Substitutions in a minibinder for a polymer-forming cytoskeletal protein

The target is a polymer-forming cytoskeletal protein from Flavobacteriaceae: MENFKEITLDDAIELVNKNAVIFNEDIIHELEANYEVAGKIVLYSGTTTLDNLVVGNDIVIVDGDLNITDIIEDCEGVDSSLLIVLGNVNCKSLITLSSIFITGDLNATNAIVGDSLCNLSLDVGGNIVTKTILEYGHAIAAEGTITVNDVFSFNAVQDTNGIIEQNLEREDMVDDIVEIDDDEKMENLWETIKYIKNGGEVFREA

The starting design is a helical minibinder of 73 residues: SELEKDFAQVMAKAEKLKKLVQSNILSEEEIEELIEAGKDFIEKYGEENVGIGVEINVLKHLIFNAKKLIEDN

Structure prediction before any mutation:
């Protein structure tokens, strides 16, 4: 029994409507908008376990829990990527340059990174649990609570209690993810991604 | 306002660049135009306008990472 197949827009909308999920109307809106530019819609039926997930120029729907040993990313499909998980997500790190909806909890044992020129969002229906959030111009929201050690954020990280205050400054970041530009430390998105892909787990200087 | 219009123009350049990169087209001219527009915005509004911290941070981030696109190619 295969865990994935290509489905139509009508099938995707039907699936979302049948499940009466949180974000239902927002998800359908994004499905319709992204379908015009996406390559295809891929459905994973039931609990899905993979080593890594790369959301390319596609719409990916998981109808169940998503368990990723290492990294979830959509870096190759900017603007045309959409990930919808109708369940919980467990991973080590999540890196998003596009739109992600998770109806359950998001547990990332290492880090969450978002960068979309402040246009797109990671929307989580339950709780977020992670060690580090690096919000480089993205909207990151949980309807439950966010449990996190370190937050760098210049747009929006928020949960049911409101805005999560930044406690990690550019000056405090490890040299691996920043560079000096005109006498200021500046976060480098691609070095951040590289650091995470190479197993980096410490983002604050000692 | 003039600020809002100026910011929208810079962000329109950023969206155009994203589209070119998605099509596997790297245009140094478009990248340099974006960098210049972002720097002009920061120079005009950056020090004297309270409440645009998000806009300034987005543009600084964008300019820096756009420079890296040029350097890597």
């Amino acid at each position: 029994m295969e865990n994935f197949k290509e489905i139509t827009l009508d099938d995707a909308i039907e699936l979302v409507n049948k499940n009466a999920v949180i974000f239902n109307e927002d998800i359908i809106h994004e499905l319709e908008a992204n379908y015009e530019v996406a390559g295809k819609i891929v459905l994973y039926s039931g609990t899905t376990t993979l080593d890594n997930l790369v959301v390319g120029n596609d719409i990916v729907i998981v109808d169940g829990d998503l368990n990723i040993t290492d990294i979830i990313e959509d870096c190759e499909g900017v603007d045309s990527s959409l990930l919808i998980v109708l369940g919980n997500v467990n991973c080590k790190s999540l890196i998003t340059l596009s739109s992600i909806f998770i109806t359950g909890d998001l547990n990332a044992t290492n880090a969450i990174v978002g960068d979309s020129l402040c246009n797109l969002s990671l929307d989580v229906g339950g709780n977020i649990v992670t060690k580090t959030i690096l919000e480089y111009g993205h909207a990151i929201a949980a309807e439950g609570t966010i449990t996190v050690n370190d937050v760098f954020s210049f747009n929006a990280v928020q949960d049911t209690n409101g805005i999560i205050e930044q406690n990690l400054e550019r000056e405090d970041m490890v040299d691996d993810i920043v560079e000096i530009d005109d006498d200021e430390k500046m976060e480098n998105l691609w070095e951040t991604i590289k650091y995470i892909k190479n197993g980096g787990e410490v983002f604050r200087e000692a | 306002s003039e600020l809002e219009k100026d910011f929208a123009q810079v962000m329109a350049k950023a969206e155009k660049l994203k589209k070119l990169v998605q099509s596997n087209i790297l245009s140094e001219e478009e990248i340099e135009e974006l960098i210049e527009a972002g720097k002009d915005f920061i120079e005009k509004y950056g020090e004297e306008n309270v409440g645009i911290g998000v806009e300034i941070n987005v543009l600084k981030h964008l300019i820096f990472n756009a420079k890296k696109l040029i350097e890597d190619n």

The site mixes hydrophobic and acidic side chains. On binder helix 3, N57, V58 and H61 gather around target F154, N65 hydrogen-bonds to the target backbone, and F64 lies against target M186 and its neighbours. Binder K60, K67 and K68 form salt bridges with target E184, D181 and E179, respectively, while helix 1 meets target loop residues V78, D79, L117 and N119. Throughout, residues mentioned with numbers above 73 belong to the target, and the rest to the binder.

All structures and effects on binding described here are computed predictions, not laboratory measurements. Each mutant is made from the best design so far and compared with it.

What happens when N57L, H61I and F64M are made together on helix 3?

Result: The combination is predicted to be strongly damaging. Beforehand, N57 hydrogen-bonds to target R170, H61 bonds to D115 and E187 while touching Y136 and F154, and F64 lies against M186 and nearby residues. The replacements offer neither rings nor comparable hydrogen bonding. The mutant cannot be placed reliably on the target, and no single substitution can be blamed.

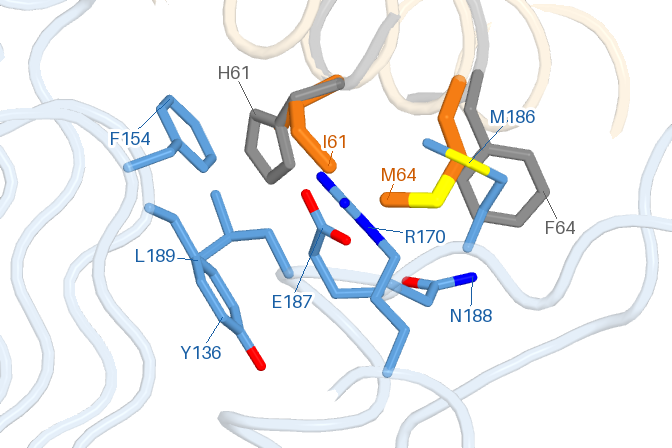
H61I and F64M are laid onto the earlier pose near target Y136, F154 and M186, with old side chains gray, new ones orange and target residues blue. The close-ups each come from a single predicted structure, whose polar contacts are dashed; a bond that most other predictions lack is treated as absent in the text.

How does the starting design respond to Q22Y, N57D and H61F?

Result: This set is predicted to be advantageous and is carried forward. On helix 1, position 22 trades a hydrogen bond to the backbone of target V78 for packing against V78, L97 and W190. F61 gives up the histidine's hydrogen bonds, keeps its packing partners and adds M186 and L189. D57 stays against F154 without the bond to R170, and binder K60 loses its salt bridge. Broader hydrophobic contact plausibly outweighs the polar losses, though the credit belongs to the set.

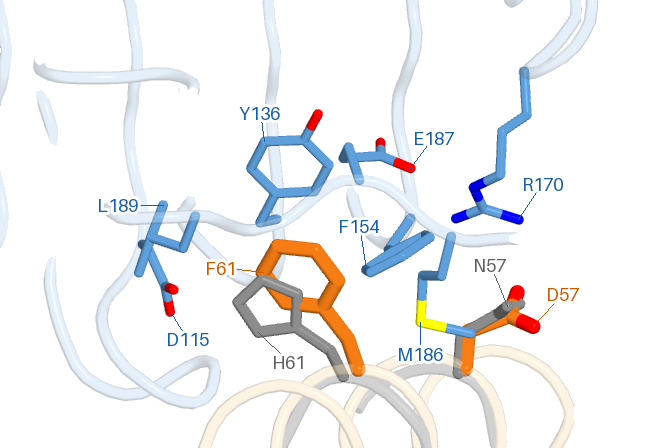
H61F and N57D appear with target D115, Y136, F154, R170, M186 and L189.

What does N65Q, which lengthens an amide side chain on helix 3, do?

Result: It is predicted to be advantageous and joins the best design so far. Like asparagine, glutamine hydrogen-bonds to the backbone of target E187 and L189 and rests against N188 and L189. The unchanged partners do not explain the gain, although the extra methylene may allow better bond geometry.

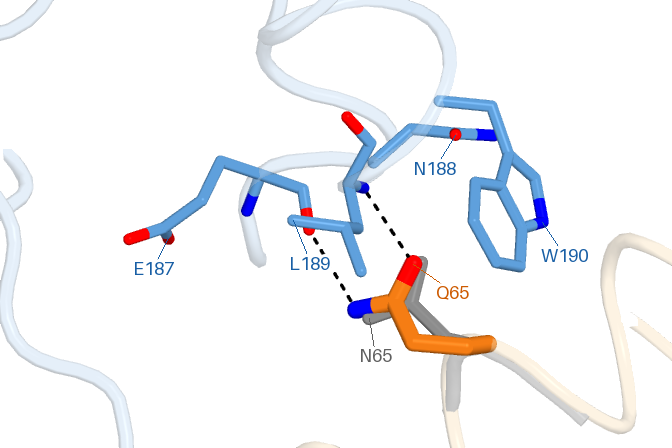
N65Q is shown beside target E187, N188, L189 and W190.

What follows from A14W on helix 1?

Result: The prediction is that it is severely damaging. Alanine only grazes target L117, whereas tryptophan packs against it. Meanwhile L117 loses contact with binder V58 and meets L62. The bulky ring may disturb the fit around this loop, so an added contact need not be an improvement.

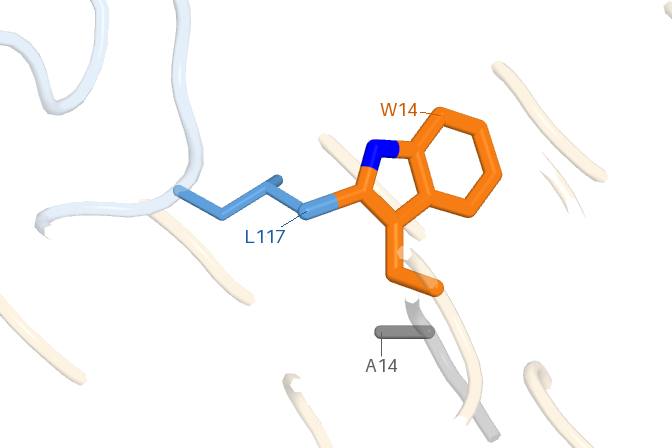
A14W is shown with target L117.

How does Q65L, which replaces the amide with a hydrocarbon, fare?

Result: Leucine here is predicted to be strongly damaging. It still touches target N188 and L189 but cannot make glutamine's hydrogen bonds to the backbone. The binder shifts, and its E15 loses a hydrogen bond to target N119. This stretch of backbone appears to need a polar partner.

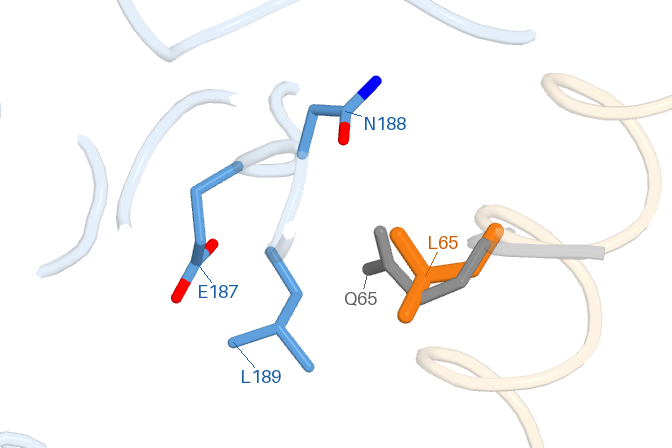
Q65L appears alongside target E187, N188 and L189.

What is the effect of V58T on helix 3?

Result: The substitution is predicted to be damaging. Valine sits against target L117 and F154, while threonine contacts C118 instead. The two side chains have similar shapes, which suggests that a hydroxyl in place of a methyl is poorly suited to these hydrophobic neighbours.

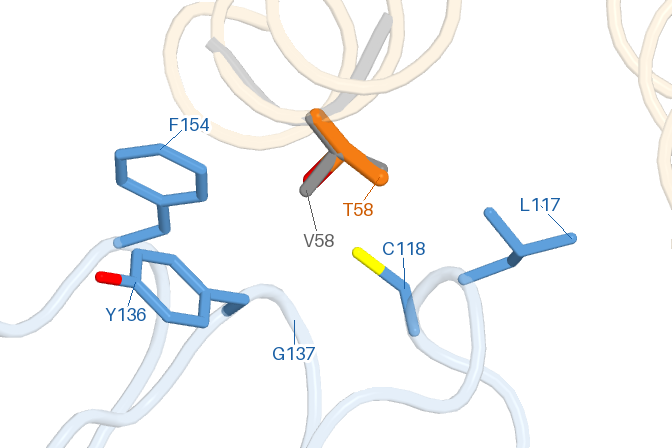
V58T is drawn among target L117, C118, Y136, G137 and F154.

What happens with Y22K on helix 1?

Result: This mutant is predicted to be highly damaging. The tyrosine's packing against target V78, L97 and W190 disappears, and in a shifted pose the lysine hydrogen-bonds to the backbone of F154. Binder F61 also loses target M186. A flexible, charged chain seems unable to replace the ring as an anchor.

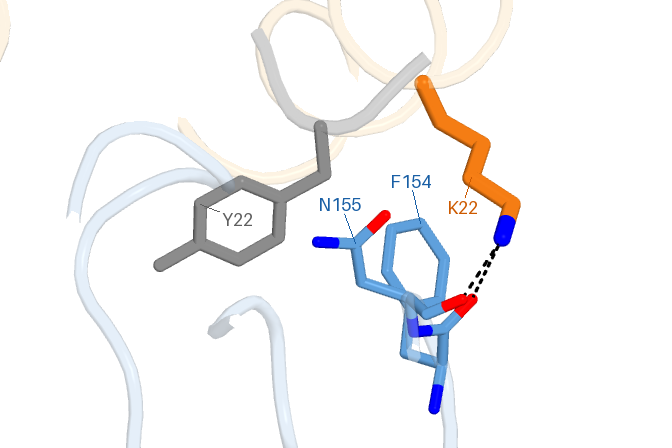
Y22K is shown near target F154 and N155, with the old binder laid onto the new pose.

How does V54Y on helix 3 affect the design?

Result: Tyrosine is predicted to be strongly damaging here. Valine contacts target F154 and N155, whereas tyrosine contacts F154 and C118. Binder D57 comes away from F154, and V58 from L117, so the larger side chain probably fits at its neighbours' expense.

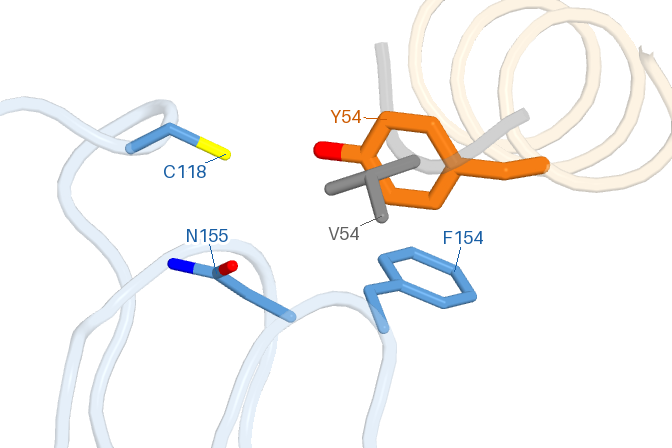
V54Y appears with target C118, F154 and N155.

What does K60F, also on helix 3, do?

Result: It is predicted to be severely damaging. The lysine only brushes target M186, yet the mutant adopts a different pose, with F60 just reaching G77 and V78. The slight original contact does not explain so large an effect, though losing a positive charge near an acidic region may contribute.

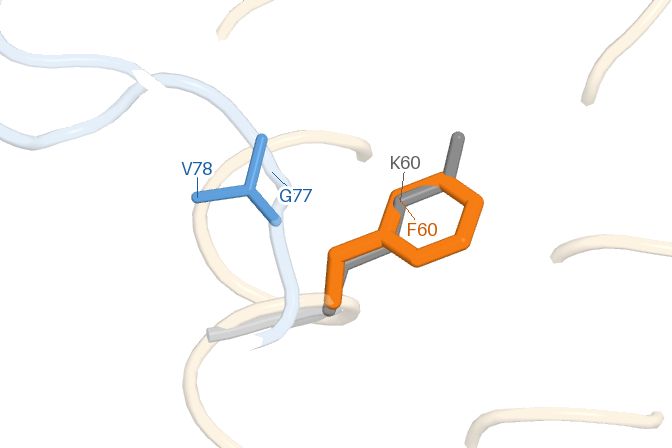
K60F is shown near target G77 and V78, with the old binder overlaid on the new pose.

What happens when Y22Q, F61H and Q65N restore the starting residues at those positions?

Result: Together they are predicted to be strongly damaging. Q22 touches target V78 but not L97 or W190. H61 regains hydrogen bonds to D115 and E187 while losing M186 and L189, and N65 keeps the backbone bonds without the packing. Binder K60 recovers its salt bridge too, but these polar gains apparently cannot make up for the lost packing. D57, still present, does not sustain the improvement alone.

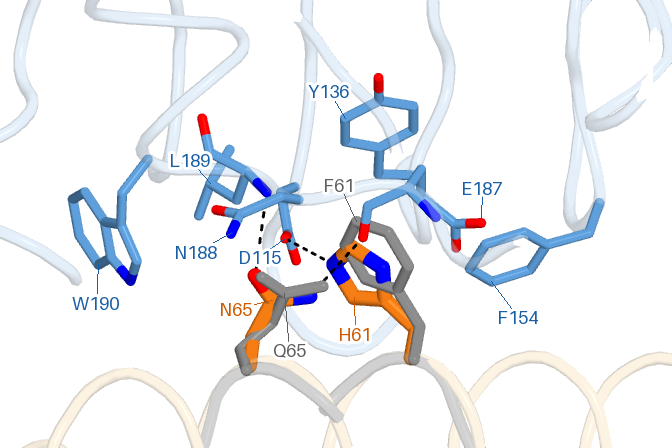
F61H and Q65N are drawn with target D115, Y136, F154, E187 and L189.

How does K67F, toward the end of helix 3, fare?

Result: The change is predicted to be highly damaging. Lysine forms salt bridges with target D181 and D182, whereas phenylalanine finds no lasting partner. The pose shifts, and binder F64 loses target E179. These aspartates appear to call for a positive charge.

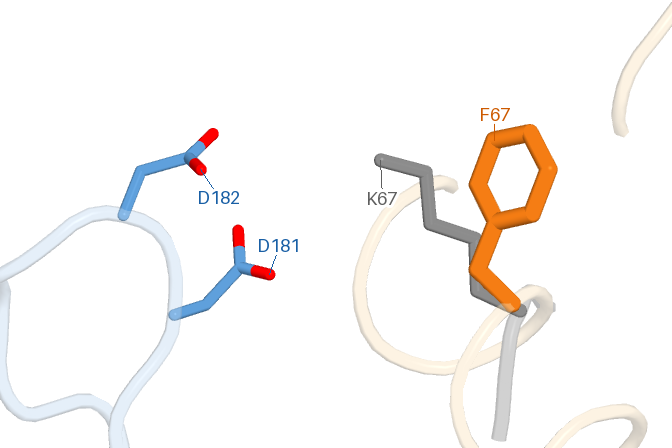
K67F is shown with target D181 and D182.

What follows from V58L, a larger hydrophobic residue on helix 3?

Result: Leucine is predicted to be damaging. It keeps target F154 but loses L117, which now touches binder L62, and binder V54 loses target N155. Taken with V58T, this suggests that position 58 depends on both valine's compact shape and its nonpolar character.

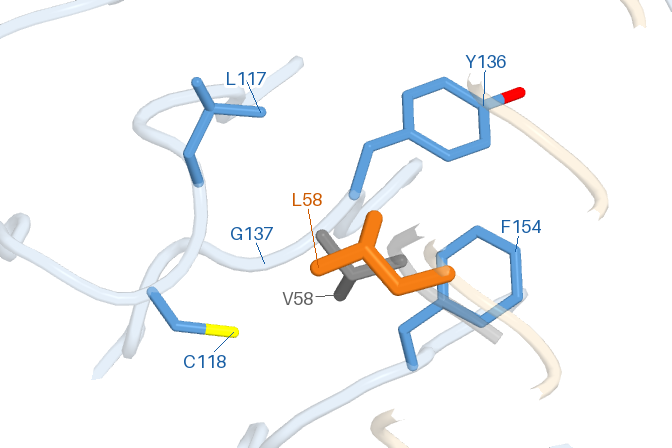
V58L appears among target L117, C118, Y136, G137 and F154.

What is the effect of K39R on helix 2?

Result: It is predicted to be tolerated, with essentially no change, and is not carried forward. Lysine scarcely reaches target D182, and arginine makes no persistent contact. Keeping the charge at such a peripheral position probably leaves little to disturb.

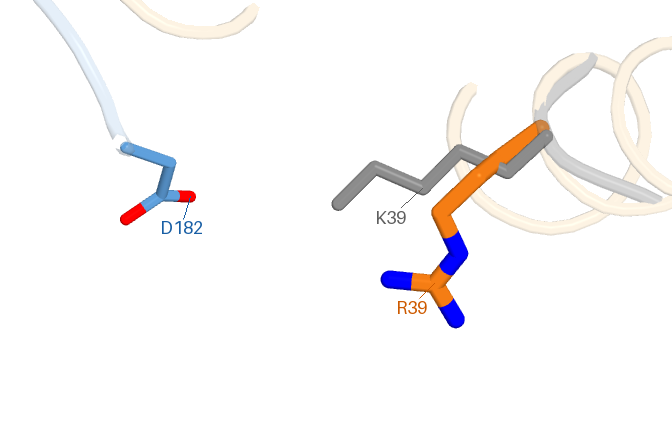
K39R is drawn with target D182.

How does the design respond to K18I on helix 1?

Result: The prediction is that isoleucine is damaging. Both side chains lie against target L117, but in the mutant binder V58 loses L117 and E15 loses its hydrogen bond to N119. The branched side chain may alter how the loop sits against the binder, and removing a positive charge near an acidic surface may also matter.

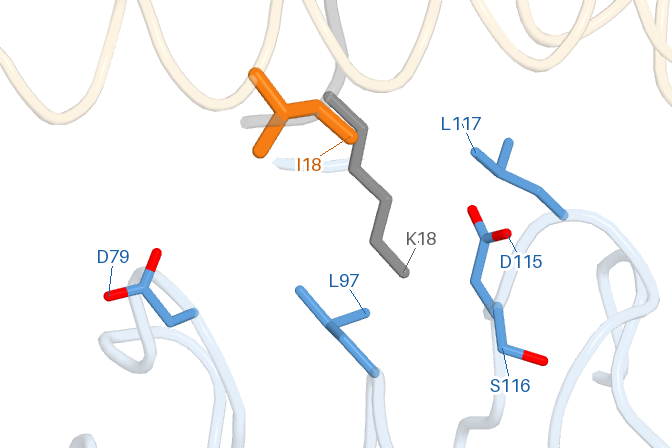
K18I is shown with target D79, L97, D115, S116 and L117.

What does F61K, in the middle of the helix 3 interface, do?

Result: It is predicted to be severely damaging. Phenylalanine nestles among target Y136, F154, M186, E187 and L189, while the lysine mutant has no reliable placement from which to read contacts. Despite the nearby acids, burying a charge in this largely hydrophobic pocket is probably costly.

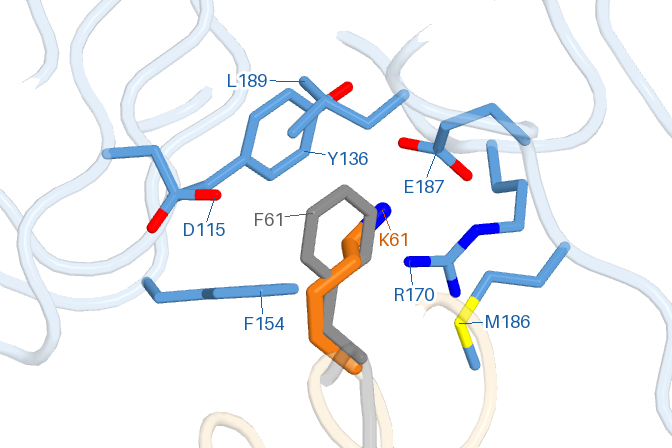
F61K is laid onto the earlier pose among target Y136, F154, M186, E187 and L189.

What happens with F7L, early in helix 1?

Result: This substitution is predicted to be advantageous and becomes part of the best design so far. Neither residue is in steady contact with the target, so the contacts do not explain the gain. An indirect effect on how the binder's own helices pack is one possibility.

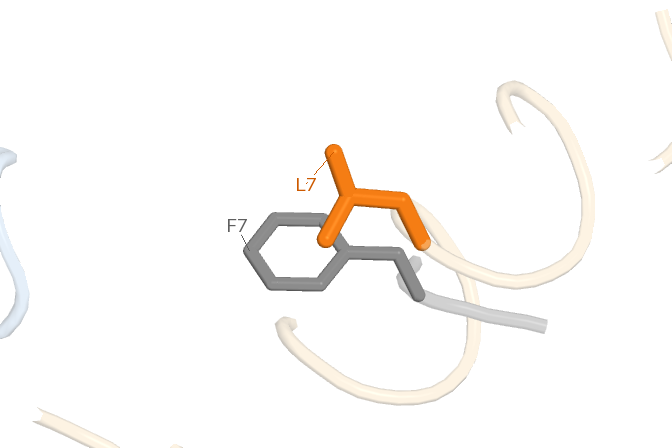
F7L is shown with no target residue close enough to be drawn.

How does F64K on helix 3 fare?

Result: Lysine is predicted to be strongly damaging. The phenylalanine lies across target E179, D181 and M186, and the lysine replaces that packing with a salt bridge to D181. The binder shifts, with its K18 pairing with target D115 and its E15 leaving L117 and N119. Even among acidic residues, a broad ring seems to be worth more here than a complementary charge.

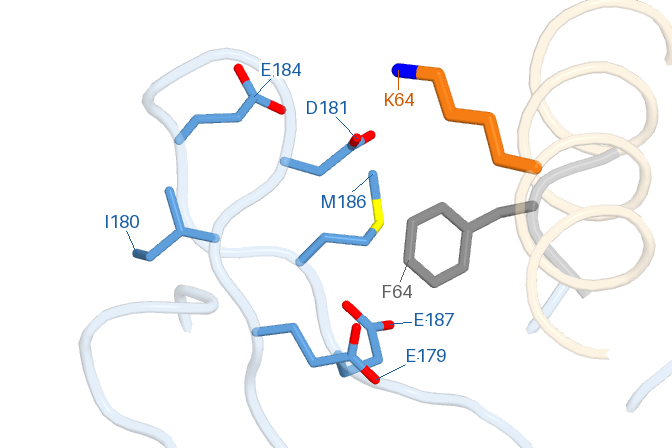
F64K appears with target E179, D181, E184, M186 and E187.

What is the effect of F61L, which exchanges an aromatic side chain for an aliphatic one?

Result: The exchange is predicted to be highly damaging. Leucine retains target Y136, F154, M186 and E187 but no longer reaches L189. On helix 1, K19 loses a salt bridge with target D79, and Y22 loses contact with D115. Hydrophobicity alone appears insufficient, and the pocket probably needs the ring's reach and flat shape.

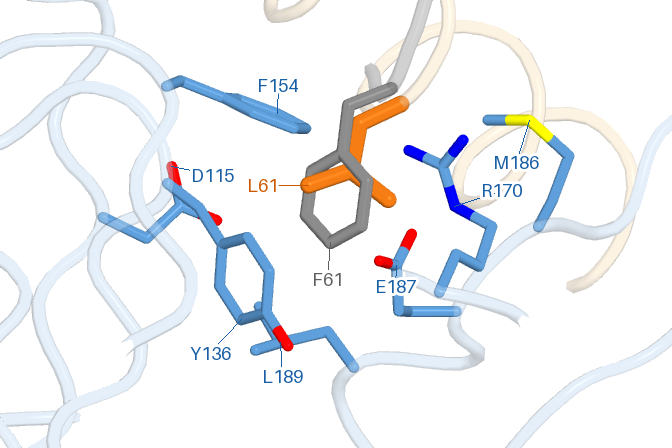
F61L is drawn among target Y136, F154, M186, E187 and L189.

The best design overall carries F7L, Q22Y, N57D, H61F and N65Q, which together are predicted to be highly advantageous relative to the start, and its interface is modelled with confidence. Its sequence is: SELEKDLAQVMAKAEKLKKLVYSNILSEEEIEELIEAGKDFIEKYGEENVGIGVEIDVLKFLIFQAKKLIEDN

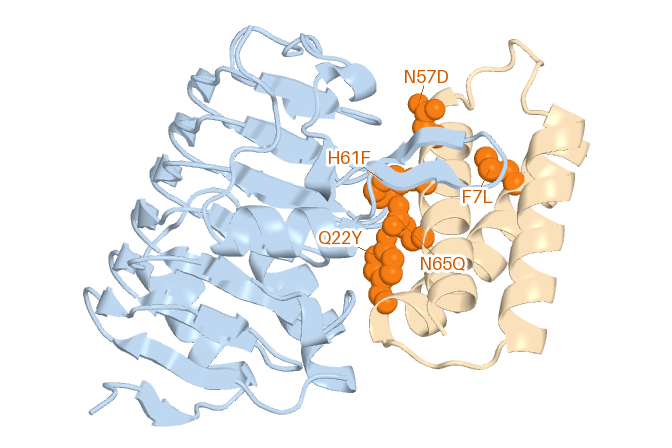
The final complex shows the target in pale blue and the binder in pale orange, with side chains that differ from the start as orange spheres.

Against this target, the predictions favor aromatic side chains at binder positions 22, 61 and 64. In the final design, Y22 packs against target V78, D115, L189 and W190 and hydrogen-bonds to D115. F61 fills the pocket lined by target Y136, F154, M186, E187 and L189, and F64 covers E179, D181 and M186. Beside target F154, compact valines are preferred at binder positions 54 and 58, and alanine is preferred to tryptophan at position 14, next to target L117.

The predictions also favor specific polar partners: glutamine at position 65 for the backbone of target E187 and L189, and lysine at 67 for target D181 and D182. Lysines at 18 and 60 and leucine at 7 are favored for less evident reasons, while the separate contribution of D57 is unknown. The changes to avoid, according to the predictions, are putting lysine in place of the aromatic anchors, shrinking the side chain at 61, adding bulk at 14, 54 or 58, making 58 polar, and exchanging Q65 or the lysines at 18, 60 and 67 for hydrophobic residues.